Student: How can a small helical binder cover exposed hydrophobic side chains while accommodating the charged groups around them? That is the problem posed by this DUF4251 domain-containing protein from Flammeovirga.

The target is: MRQFLRFNTLFYTSIILAMLAITHNVKAQEDFMINTGYVSTRTTLLNFNNGVSSRDLHPNSMIMLTIEGDKYRLAYLCIDELSDEAIEGSYEIVKTKSNGFKYEFDPVKIGDPKVNIFIPDGGNTWNIIVRYFDGRLINMSGVREITPEEYKILSTGKSPYTSK

The starting 77-residue minibinder is: MPSSGAESFYLFLLWLILQTLIEAKKTKKGRRLIKKVIRRFRNGEPVDDLADDPDDELIVRMALGFLSYRREVLGSS

Computed backbone of the complex, before any changes:
């Protein structure tokens, strides 16, 4: 009974996102691709509590940005074998300001983080920043689109680790 | 050259990886399972015995997909 509740939430979310990805191709009027995946070169956790700053370096993050109507969804995940820090999230956000290289987003849900996207000219040093109310900041830097060839790697499914 | 069908499937797969692992990391059990997959992946060991039920099997498969992509595409070990 309770097991079913967990996958029901995931299943329901997956249907909505898949429908958005399949049907949405015309409303993207941004300087960046929407309804696609990205990967960061580096992920940095910054913490600004009590006037003290700390900076922890983490590996690459995988990122997805999608749109339905006027609402965006940002999902990101970093897995770091050397750290138990929570570097992941999935948030509905609304664009509030943009000027061609800087985008600001407020969360739909009160308590969720704010998001900034910086896309400098040339397009090869993107940053996606997640700003939490508790003073944590996740800076995903060196962000680029996942290429069609790279997506094929996700789908091949062959792993030497399950050969039995 | 772009195909809407193939692109939609890959985007769904990326979505599935992200949502499954984000949800799994919300619990201590899920975080521990992911750590076991990471260790087995790093050591080149099988993962066939880590999952007892379909939910855990999905978590294991999605974690492998993430880790394999990171290693093969990004050169990370």
């Amino acid at each position: 009974m309770r097991q079913f509740l967990r996958f029901n939430t995931l299943f329901y979310t997956s249907i909505i996102l898949a429908m958005l990805a399949i049907t949405h191709n015309v409303k993207a009027q941004e300087d960046f691709m929407i309804n696609t995946g990205y990967v960061s070169t580096r992920t940095t956790l910054l913490n600004f509590n009590n006037g003290v700053s700390s900076r922890d370096l983490h590996p690459n993050s995988m990122i997805m940005l999608t749109i339905e109507g006027d609402k965006y969804r940002l999902a990101y995940l970093c897995i770091d074998e050397l750290s138990d820090e929570a570097i992941e999230g999935s948030y509905e956000i609304v664009k509030t300001k943009s000027n061609g290289f800087k985008y600001e987003f407020d969360p739909v849900k009160i308590g969720d983080p704010k998001v900034n996207i910086f896309i400098p000219d040339g397009g090869n040093t993107w940053n996606i920043i997640v700003r939490y109310f508790d003073g944590r900041l996740i800076n995903m830097s060196g962000v680029r689109e996942i290429t069609p060839e790279e997506y094929k790697i996700l789908s091949t499914g062959k792993s030497p680790y399950t050969s039995k | 050259m772009p195909s809407s069908g193939a692109e939609s499937f890959y985007l769904f797969l990326l979505w599935l990886i992200l949502q499954t692992l984000i949800e799994a990391k919300k619990t201590k059990k899920g975080r521990r399972l992911i750590k076991k997959v990471i260790r087995r992946f790093r050591n080149g060991e099988p993962v066939d015995d880590l999952a007892d039920d379909p939910d855990d099997e999905l978590i294991v498969r999605m974690a492998l997909g993430f880790l394999s992509y990171r290693r093969e595409v990004l050169g990370s070990s």

Tutor: Its first and third helices meet a sheet bearing target Met62, Met64 and Leu77, while its second approaches acidic Asp84. All structures and binding outcomes here are computed rather than measured.

Student: With the start as our template, does Phe12Tyr/Leu67Val/Arg71Gln/Leu74Ala gain or lose affinity? Binder Arg71 hydrogen-bonds to target Tyr161, and Leu74 rests against target Val39 and Asn60; the others lack steady contacts.

Tutor: It loses heavily in the prediction, with no reliable docking. Shortening both contacting side chains may remove support, but the mutations cannot be separated.

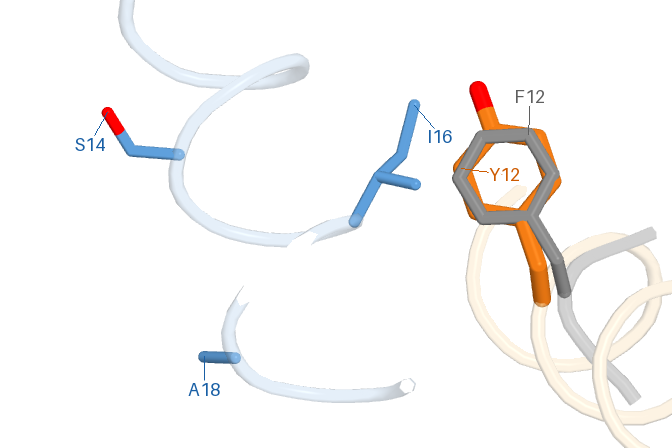
Phe12Tyr near target Ser14, Ile16 and Ala18, with the old side chain gray, the new orange and target residues blue. In every panel, a dashed line is a polar contact in that particular model; the description keeps to bonds found in a majority of the models.

Student: Does Leu14Ala/Leu74Arg improve affinity? Binder Leu14 nestles among target Gly37, Met62, Met64, Tyr151 and Leu154, and Leu74 meets target Val39 and Asn60.

Tutor: No, predicted affinity drops sharply, and the placement becomes uncertain. Alanine could leave a cavity, while arginine brings charge beside a valine.

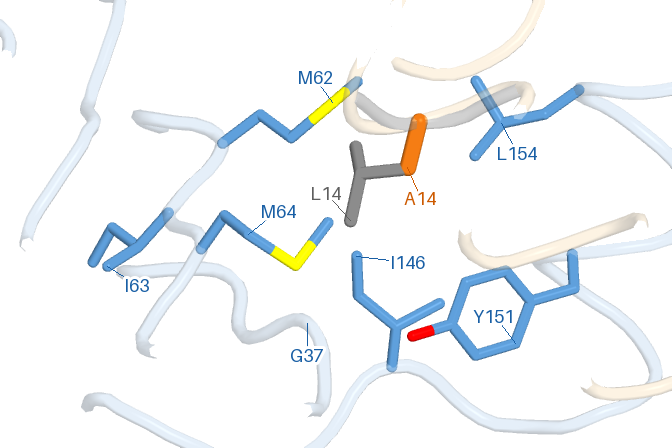
Leu14Ala among target Met62, Met64, Tyr151 and Leu154.

Student: Is Thr20Ser/Phe41Leu/Leu58Gln/Tyr69Gln a gain or a loss? Binder Thr20 has no steady partner, Phe41 meets target Tyr161, and Leu58 target Phe7. Binder Tyr69 lies against target Met62, Ile146 and Leu154 and hydrogen-bonds to Glu150.

Tutor: Seemingly a large loss, with no convincing complex predicted. Giving up aromatic packing at 41 and 69 is a plausible cause.

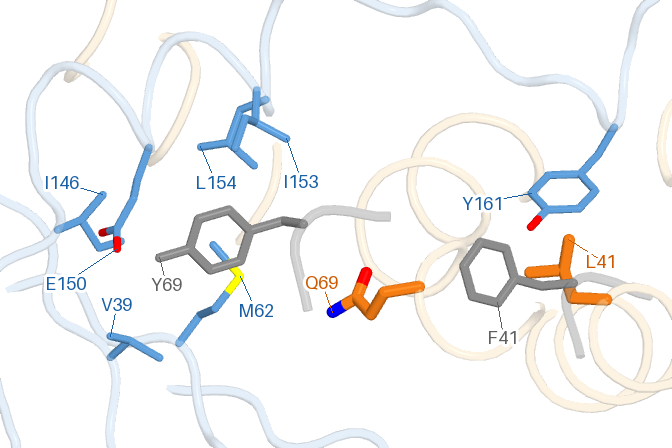
Tyr69Gln/Phe41Leu overlaid on the template's pose, near target Met62, Glu150 and Tyr161.

Student: Which way does Tyr10Gly/Leu13Met move affinity? In the first helix, Tyr10 contacts target Tyr151, Lys152 and Ser155, and Leu13 target Leu154 and Ser155.

Tutor: Predicted affinity rises greatly, making this the template. Gly10 only grazes the target, Met13 keeps target Leu154, and binder Glu7 now reaches target Pro148 and Lys152. Removing the ring may let the helix settle, though methionine could also contribute.

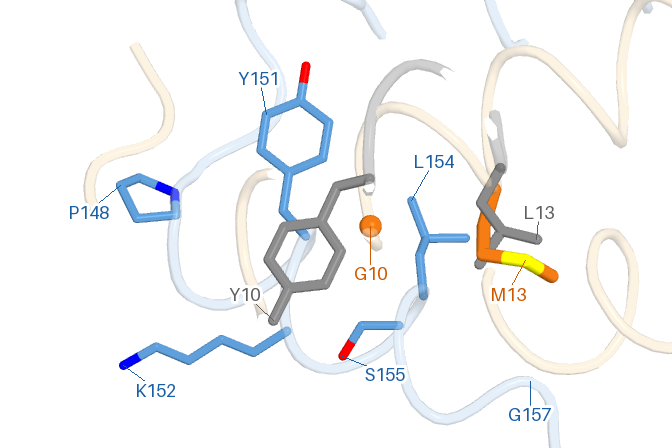
Tyr10Gly/Leu13Met beside target Tyr151, Lys152, Leu154 and Ser155.

Student: Does Gln19Asn/Ser68Asn help? Binder Gln19 leans on target Phe11, and Ser68 brushes target Ser159 and Pro160.

Tutor: No, modelled affinity drops. Asn68 hydrogen-bonds to the target's Lys158 backbone, but Asn19 hardly reaches target Phe11, and binder Leu18 loses target Ile63 and Ala75. The lost packing may outweigh the new bond.

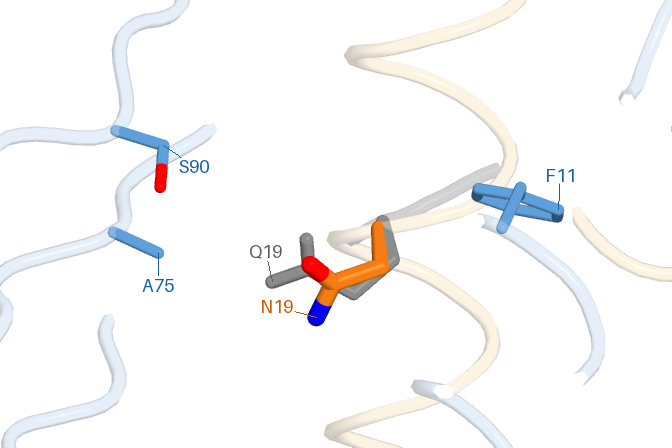
Gln19Asn near target Phe11, Ala75 and Ser90.

Student: Gain or loss for Trp15Met/Leu74Phe? Binder Trp15 touches target Ser14, Ile15, Ala18, Ile22 and Met64, while Leu74 currently meets only target Asn60.

Tutor: A predicted gain, and both mutations enter the template. Met15 contacts target Met19 and Met64, while Phe74 spans target Val39 and Asn60. Flexible methionine may fit more easily, or the larger ring may cover the sheet's edge better.

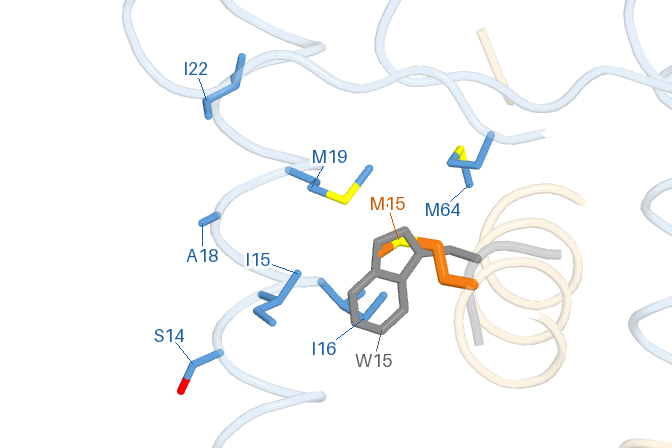
Trp15Met near target Ala18, Met19, Ile22 and Met64.

Student: Does Lys25Leu/Lys35Arg/Pro46Ser/Ser68Asn gain or lose affinity? Binder Lys25 and Lys35 form salt bridges with target Glu88 and Asp84, respectively. Binder Pro46 meets target Ser163, and Ser68 skims target Lys158.

Tutor: It gains predicted affinity and becomes the template. Leu25 lies against target Ala86 and Glu88, and Arg35 contacts target Asp84 while pairing with Glu85; Ser46 and Asn68 touch only lightly. Leucine packing and arginine's reach may help, though neither is isolated. Ser68Asn has now accompanied both a loss and a gain.

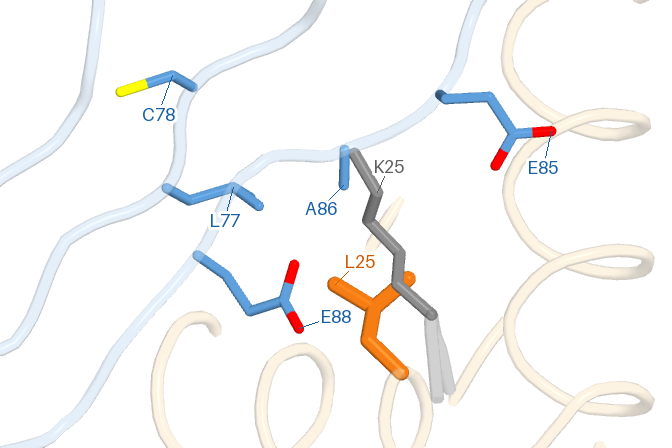
Lys25Leu beside target Ala86 and Glu88.

Student: Does Leu11Pro/Leu18Val improve affinity? Binder Leu11 contacts target Ile22 and Tyr151, and Leu18 target Met62 and Met64.

Tutor: No, computed affinity falls. Pro11 keeps only target Tyr151, and Val18 just brushes target Ala75 and Leu77. Proline may distort the helix, and valine seems too short to reach the methionines.

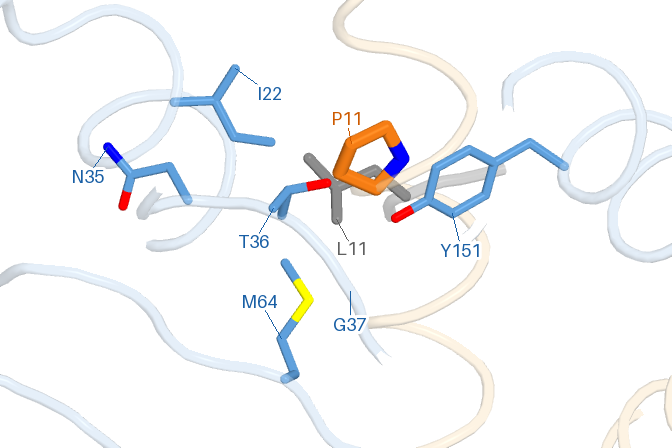
Leu11Pro near target Ile22, Thr36 and Tyr151.

Student: How does Phe9Met/Phe12Leu/Ile38Pro/Phe41Pro fare? Binder Phe9 meets target Ser155, and Phe12 target Ile15 and Met19. Binder Ile38 contacts target Ile79 and Asp84, and Phe41 target Pro160 and Tyr161.

Tutor: The prediction is a loss. Met9 retains target Ser155 and Leu12 target Ile15. Pro38 makes a backbone hydrogen bond to target Tyr161, but Pro41 has no steady partner. The prolines probably disturb the second helix, whose Arg35 loses its salt bridge.

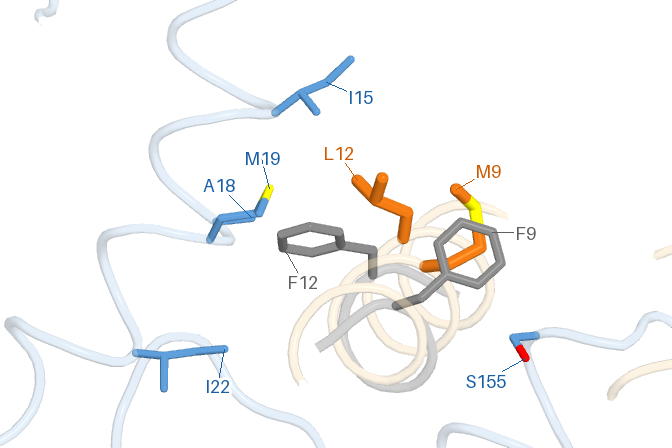
Phe12Leu/Phe9Met near target Ile15, Met19 and Ser155.

Student: Is affinity higher or lower with Leu14Arg/Arg31Lys? Binder Leu14 sits among target Met62, Met64, Ile146 and Tyr151, while Arg31 grazes target Glu85.

Tutor: Much lower in the model, and the binder shifts. Arg14 hydrogen-bonds to target Thr36 and keeps Tyr151, while Lys31 has no lasting contact. Charge probably suits this greasy pocket poorly; as with alanine, leucine's snug fit is gone.

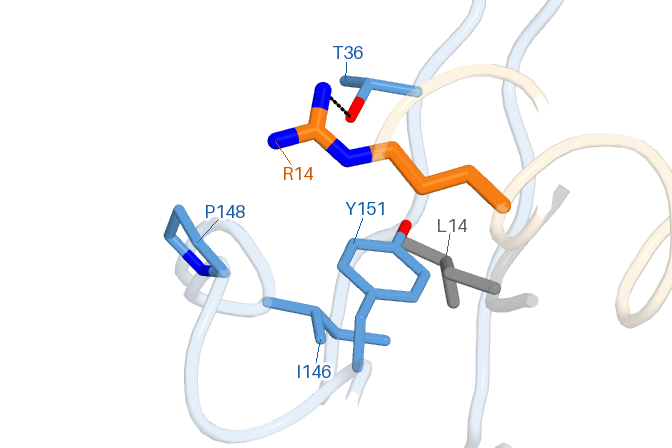
Leu14Arg near target Thr36, Ile146 and Tyr151, with the old binder overlaid on the new pose.

Student: Does Leu58Gln/Asn68Asp strengthen binding? Binder Leu58 now lacks a steady partner, and Asn68 lightly touches target Ile153, Lys158 and Pro160.

Tutor: No, predicted affinity drops. Neither new residue holds a contact, and binder Leu14 loses target Tyr151. The contacts don't clearly explain how such peripheral mutations do this.

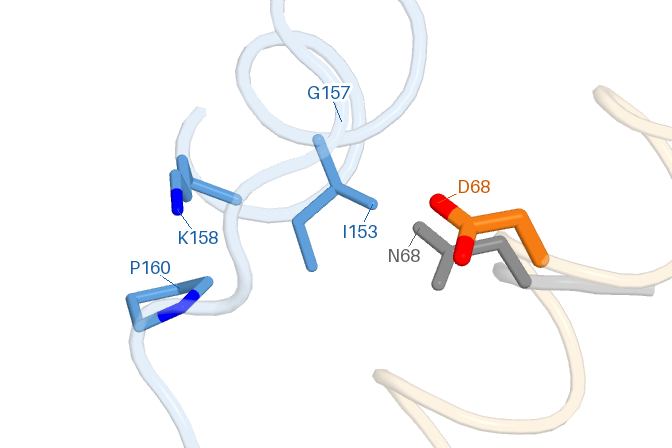
Asn68Asp near target Ile153, Lys158 and Pro160.

Student: Is Leu18Gly/Asp48Leu a gain or a loss? Binder Leu18 covers target Met62 and Met64, and the loop residue Asp48 hydrogen-bonds to target Ser163.

Tutor: A large predicted loss, leaving no dependable placement. Glycine likely uncovers the sheet and loosens the helix, echoing the valine mutant, though the loop mutation may contribute.

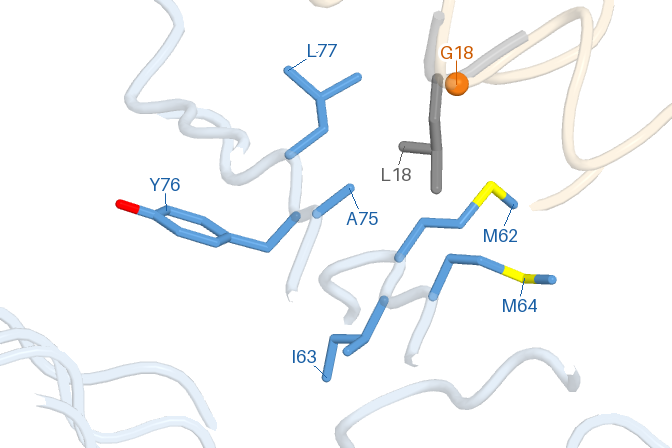
Leu18Gly overlaid on the template's pose, near target Met62, Met64 and Leu77.

Student: Does Gly10Tyr/Leu11Gln gain or lose affinity? Binder Gly10 skims target Tyr151, Leu154 and Ser155, and Leu11 meets target Ile22 and Tyr151.

Tutor: It is predicted to lose. Tyr10 recovers its original partners and Gln11 contacts target Thr36 and Tyr151, but binder Glu7 loses target Lys152 and Met13 loses target Leu154. That fits crowding by tyrosine, although polar glutamine could share the blame.

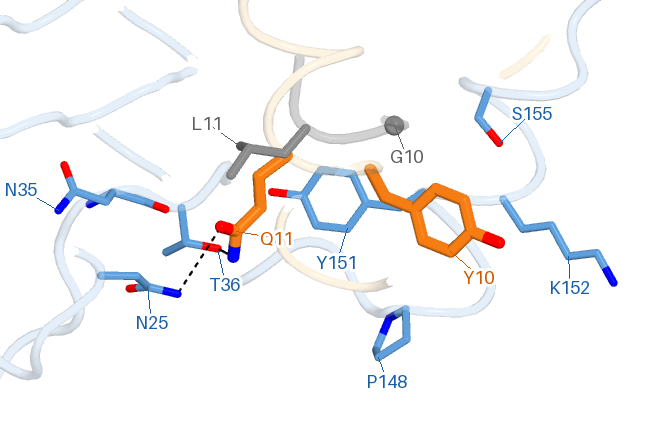
Leu11Gln/Gly10Tyr near target Thr36, Tyr151, Lys152 and Ser155.

Student: Does Phe12Glu/Asp48Glu improve affinity? Binder Phe12 rests on target Ile15 and Met19, and Asp48 bonds to target Ser163.

Tutor: No, predicted affinity is about steady. Neither glutamate keeps a target contact, suggesting that the old interactions contribute little.

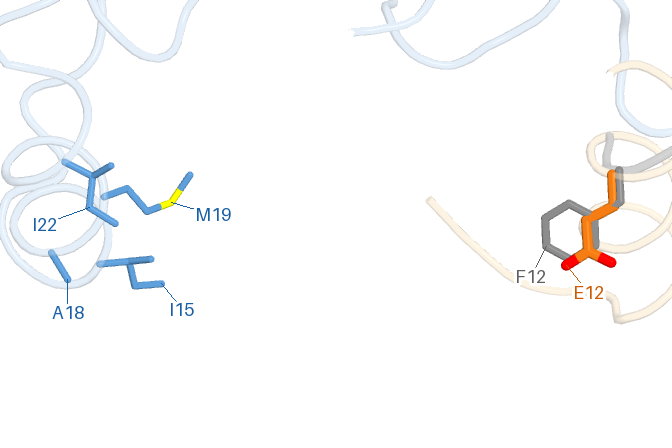
Phe12Glu near target Ile15 and Met19.

Student: Gain or loss for Asn68Trp/Arg71Phe? Binder Asn68 brushes target Ile153, Lys158 and Pro160, while Arg71 lies against target Tyr161 and hydrogen-bonds to it.

Tutor: A computed loss. Trp68 packs against the residues asparagine only brushed, but Phe71 finds no steady partner, and binder Phe41 loses target Pro160. Added bulk apparently fails to replace arginine's hold on this loop.

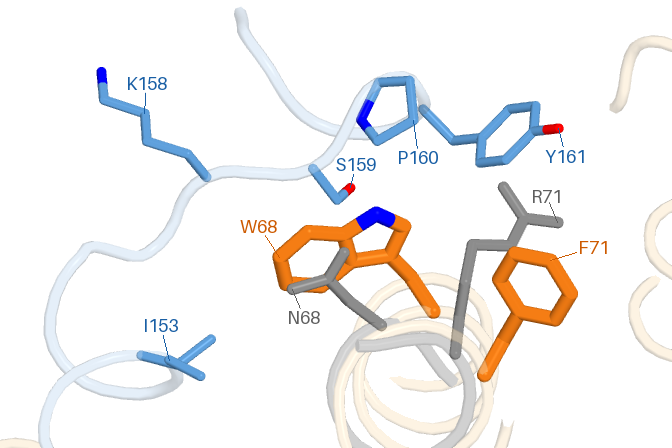
Asn68Trp/Arg71Phe beside target Ile153, Lys158, Pro160 and Tyr161.

Student: Which way does Phe12Met/Arg39His move affinity? Binder Phe12 contacts target Ile15 and Met19, and Arg39 forms a salt bridge with target Asp84.

Tutor: Neither way appreciably, by prediction. Met12 keeps target Met19, while His39 hardly touches target Asp84. Position 12 again looks tolerant, and neighboring binder arginines may cover the acidic patch.

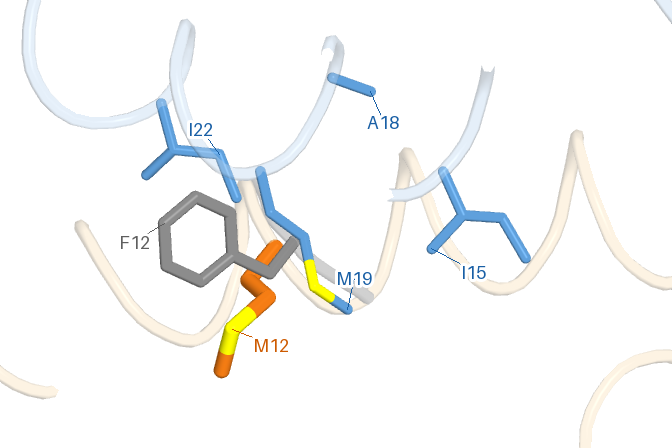
Phe12Met near target Ile15 and Met19.

Student: Does Ile17Met/Gly44Tyr/Phe66Trp/Arg70Ser raise affinity? Binder Ile17 grazes target Met62 and Leu154, and Gly44 target Tyr161. Binder Phe66 covers target Met62, Leu77 and Ile79, while Arg70 hydrogen-bonds to target His58 and touches Asn60.

Tutor: No, predicted affinity falls steeply, without a trustworthy pose. Tryptophan may overfill its site and serine may be too short for target His58, but any of these mutations could matter.

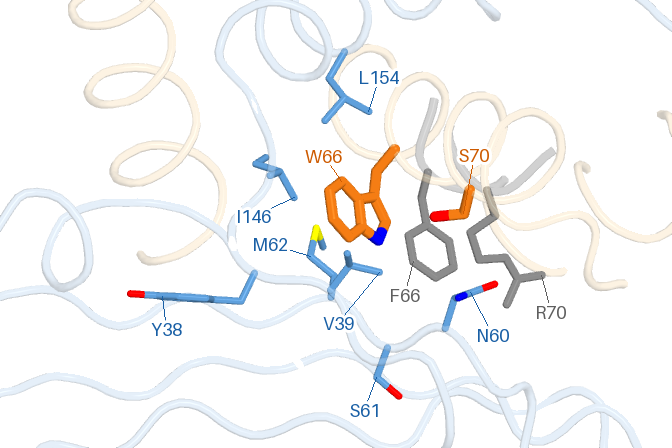
Phe66Trp/Arg70Ser near target Val39, Asn60 and Met62.

Student: Is Glu45Trp/Phe66Asn a gain or a loss? Binder Glu45 brushes target Tyr161, and Phe66 rests on target Met62, Leu77 and Ile79.

Tutor: A large loss in the prediction, again with uncertain docking. Small, polar asparagine probably covers that hydrophobic patch poorly. Both replacements tried at 66 suggest that phenylalanine's size and shape suit it, though neither comes alone.

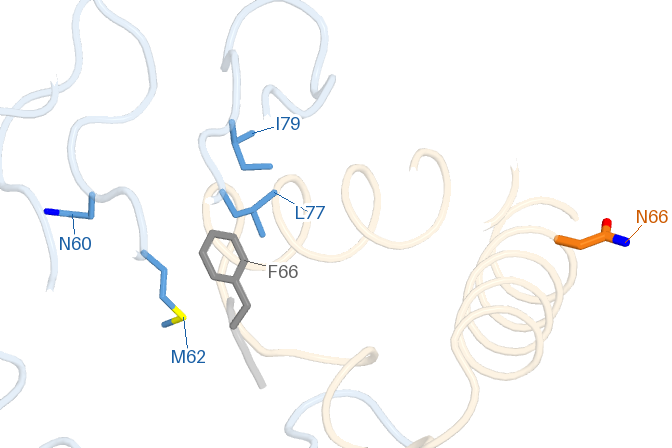
Phe66Asn overlaid on the template's pose, near target Met62, Leu77 and Ile79.

Student: Which design is best overall?

Tutor: The template carrying Tyr10Gly/Leu13Met/Trp15Met/Lys25Leu/Lys35Arg/Pro46Ser/Ser68Asn/Leu74Phe. It is predicted to bind far better than the start, with a confidently modelled interface.

Its sequence is: MPSSGAESFGLFMLMLILQTLIEALKTKKGRRLIRKVIRRFRNGESVDDLADDPDDELIVRMALGFLNYRREVFGSS

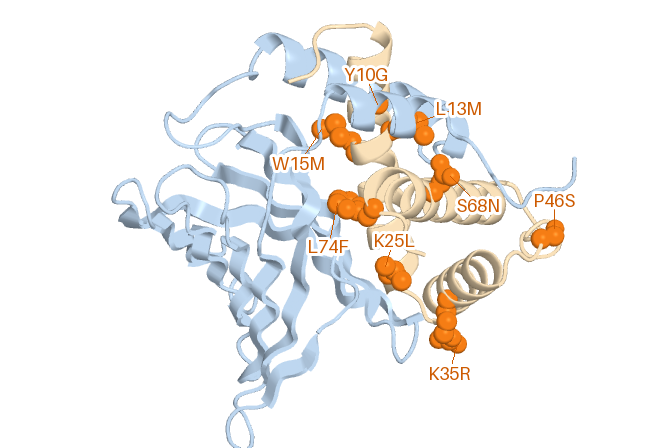
The final complex, with the target pale blue, the binder pale orange and side chains differing from the start as orange spheres.

Student: So what does this target want from a binder?

Tutor: The predictions favor a hydrophobic center, with binder Leu14, Leu18 and Phe66 covering target Met62, Met64, Leu77 and Ile79, and binder Tyr69 combining ring packing with a hydrogen bond to target Glu150. Around that, they favor a small residue at binder position 10, leucine at 11 and 25, flexible methionines at 13 and 15, and phenylalanine at 41 and 74. At the rim, arginine seems suitable at 35 for target Glu85, at 70 for target His58 and at 71 for target Tyr161. Binder positions 12, 39 and 48 appear more forgiving.

These preferences are inferred from combined mutations. On that evidence, the predictions favor avoiding prolines within the contacting helices, bulk at position 10, and shortened, polar or charged side chains in the hydrophobic center.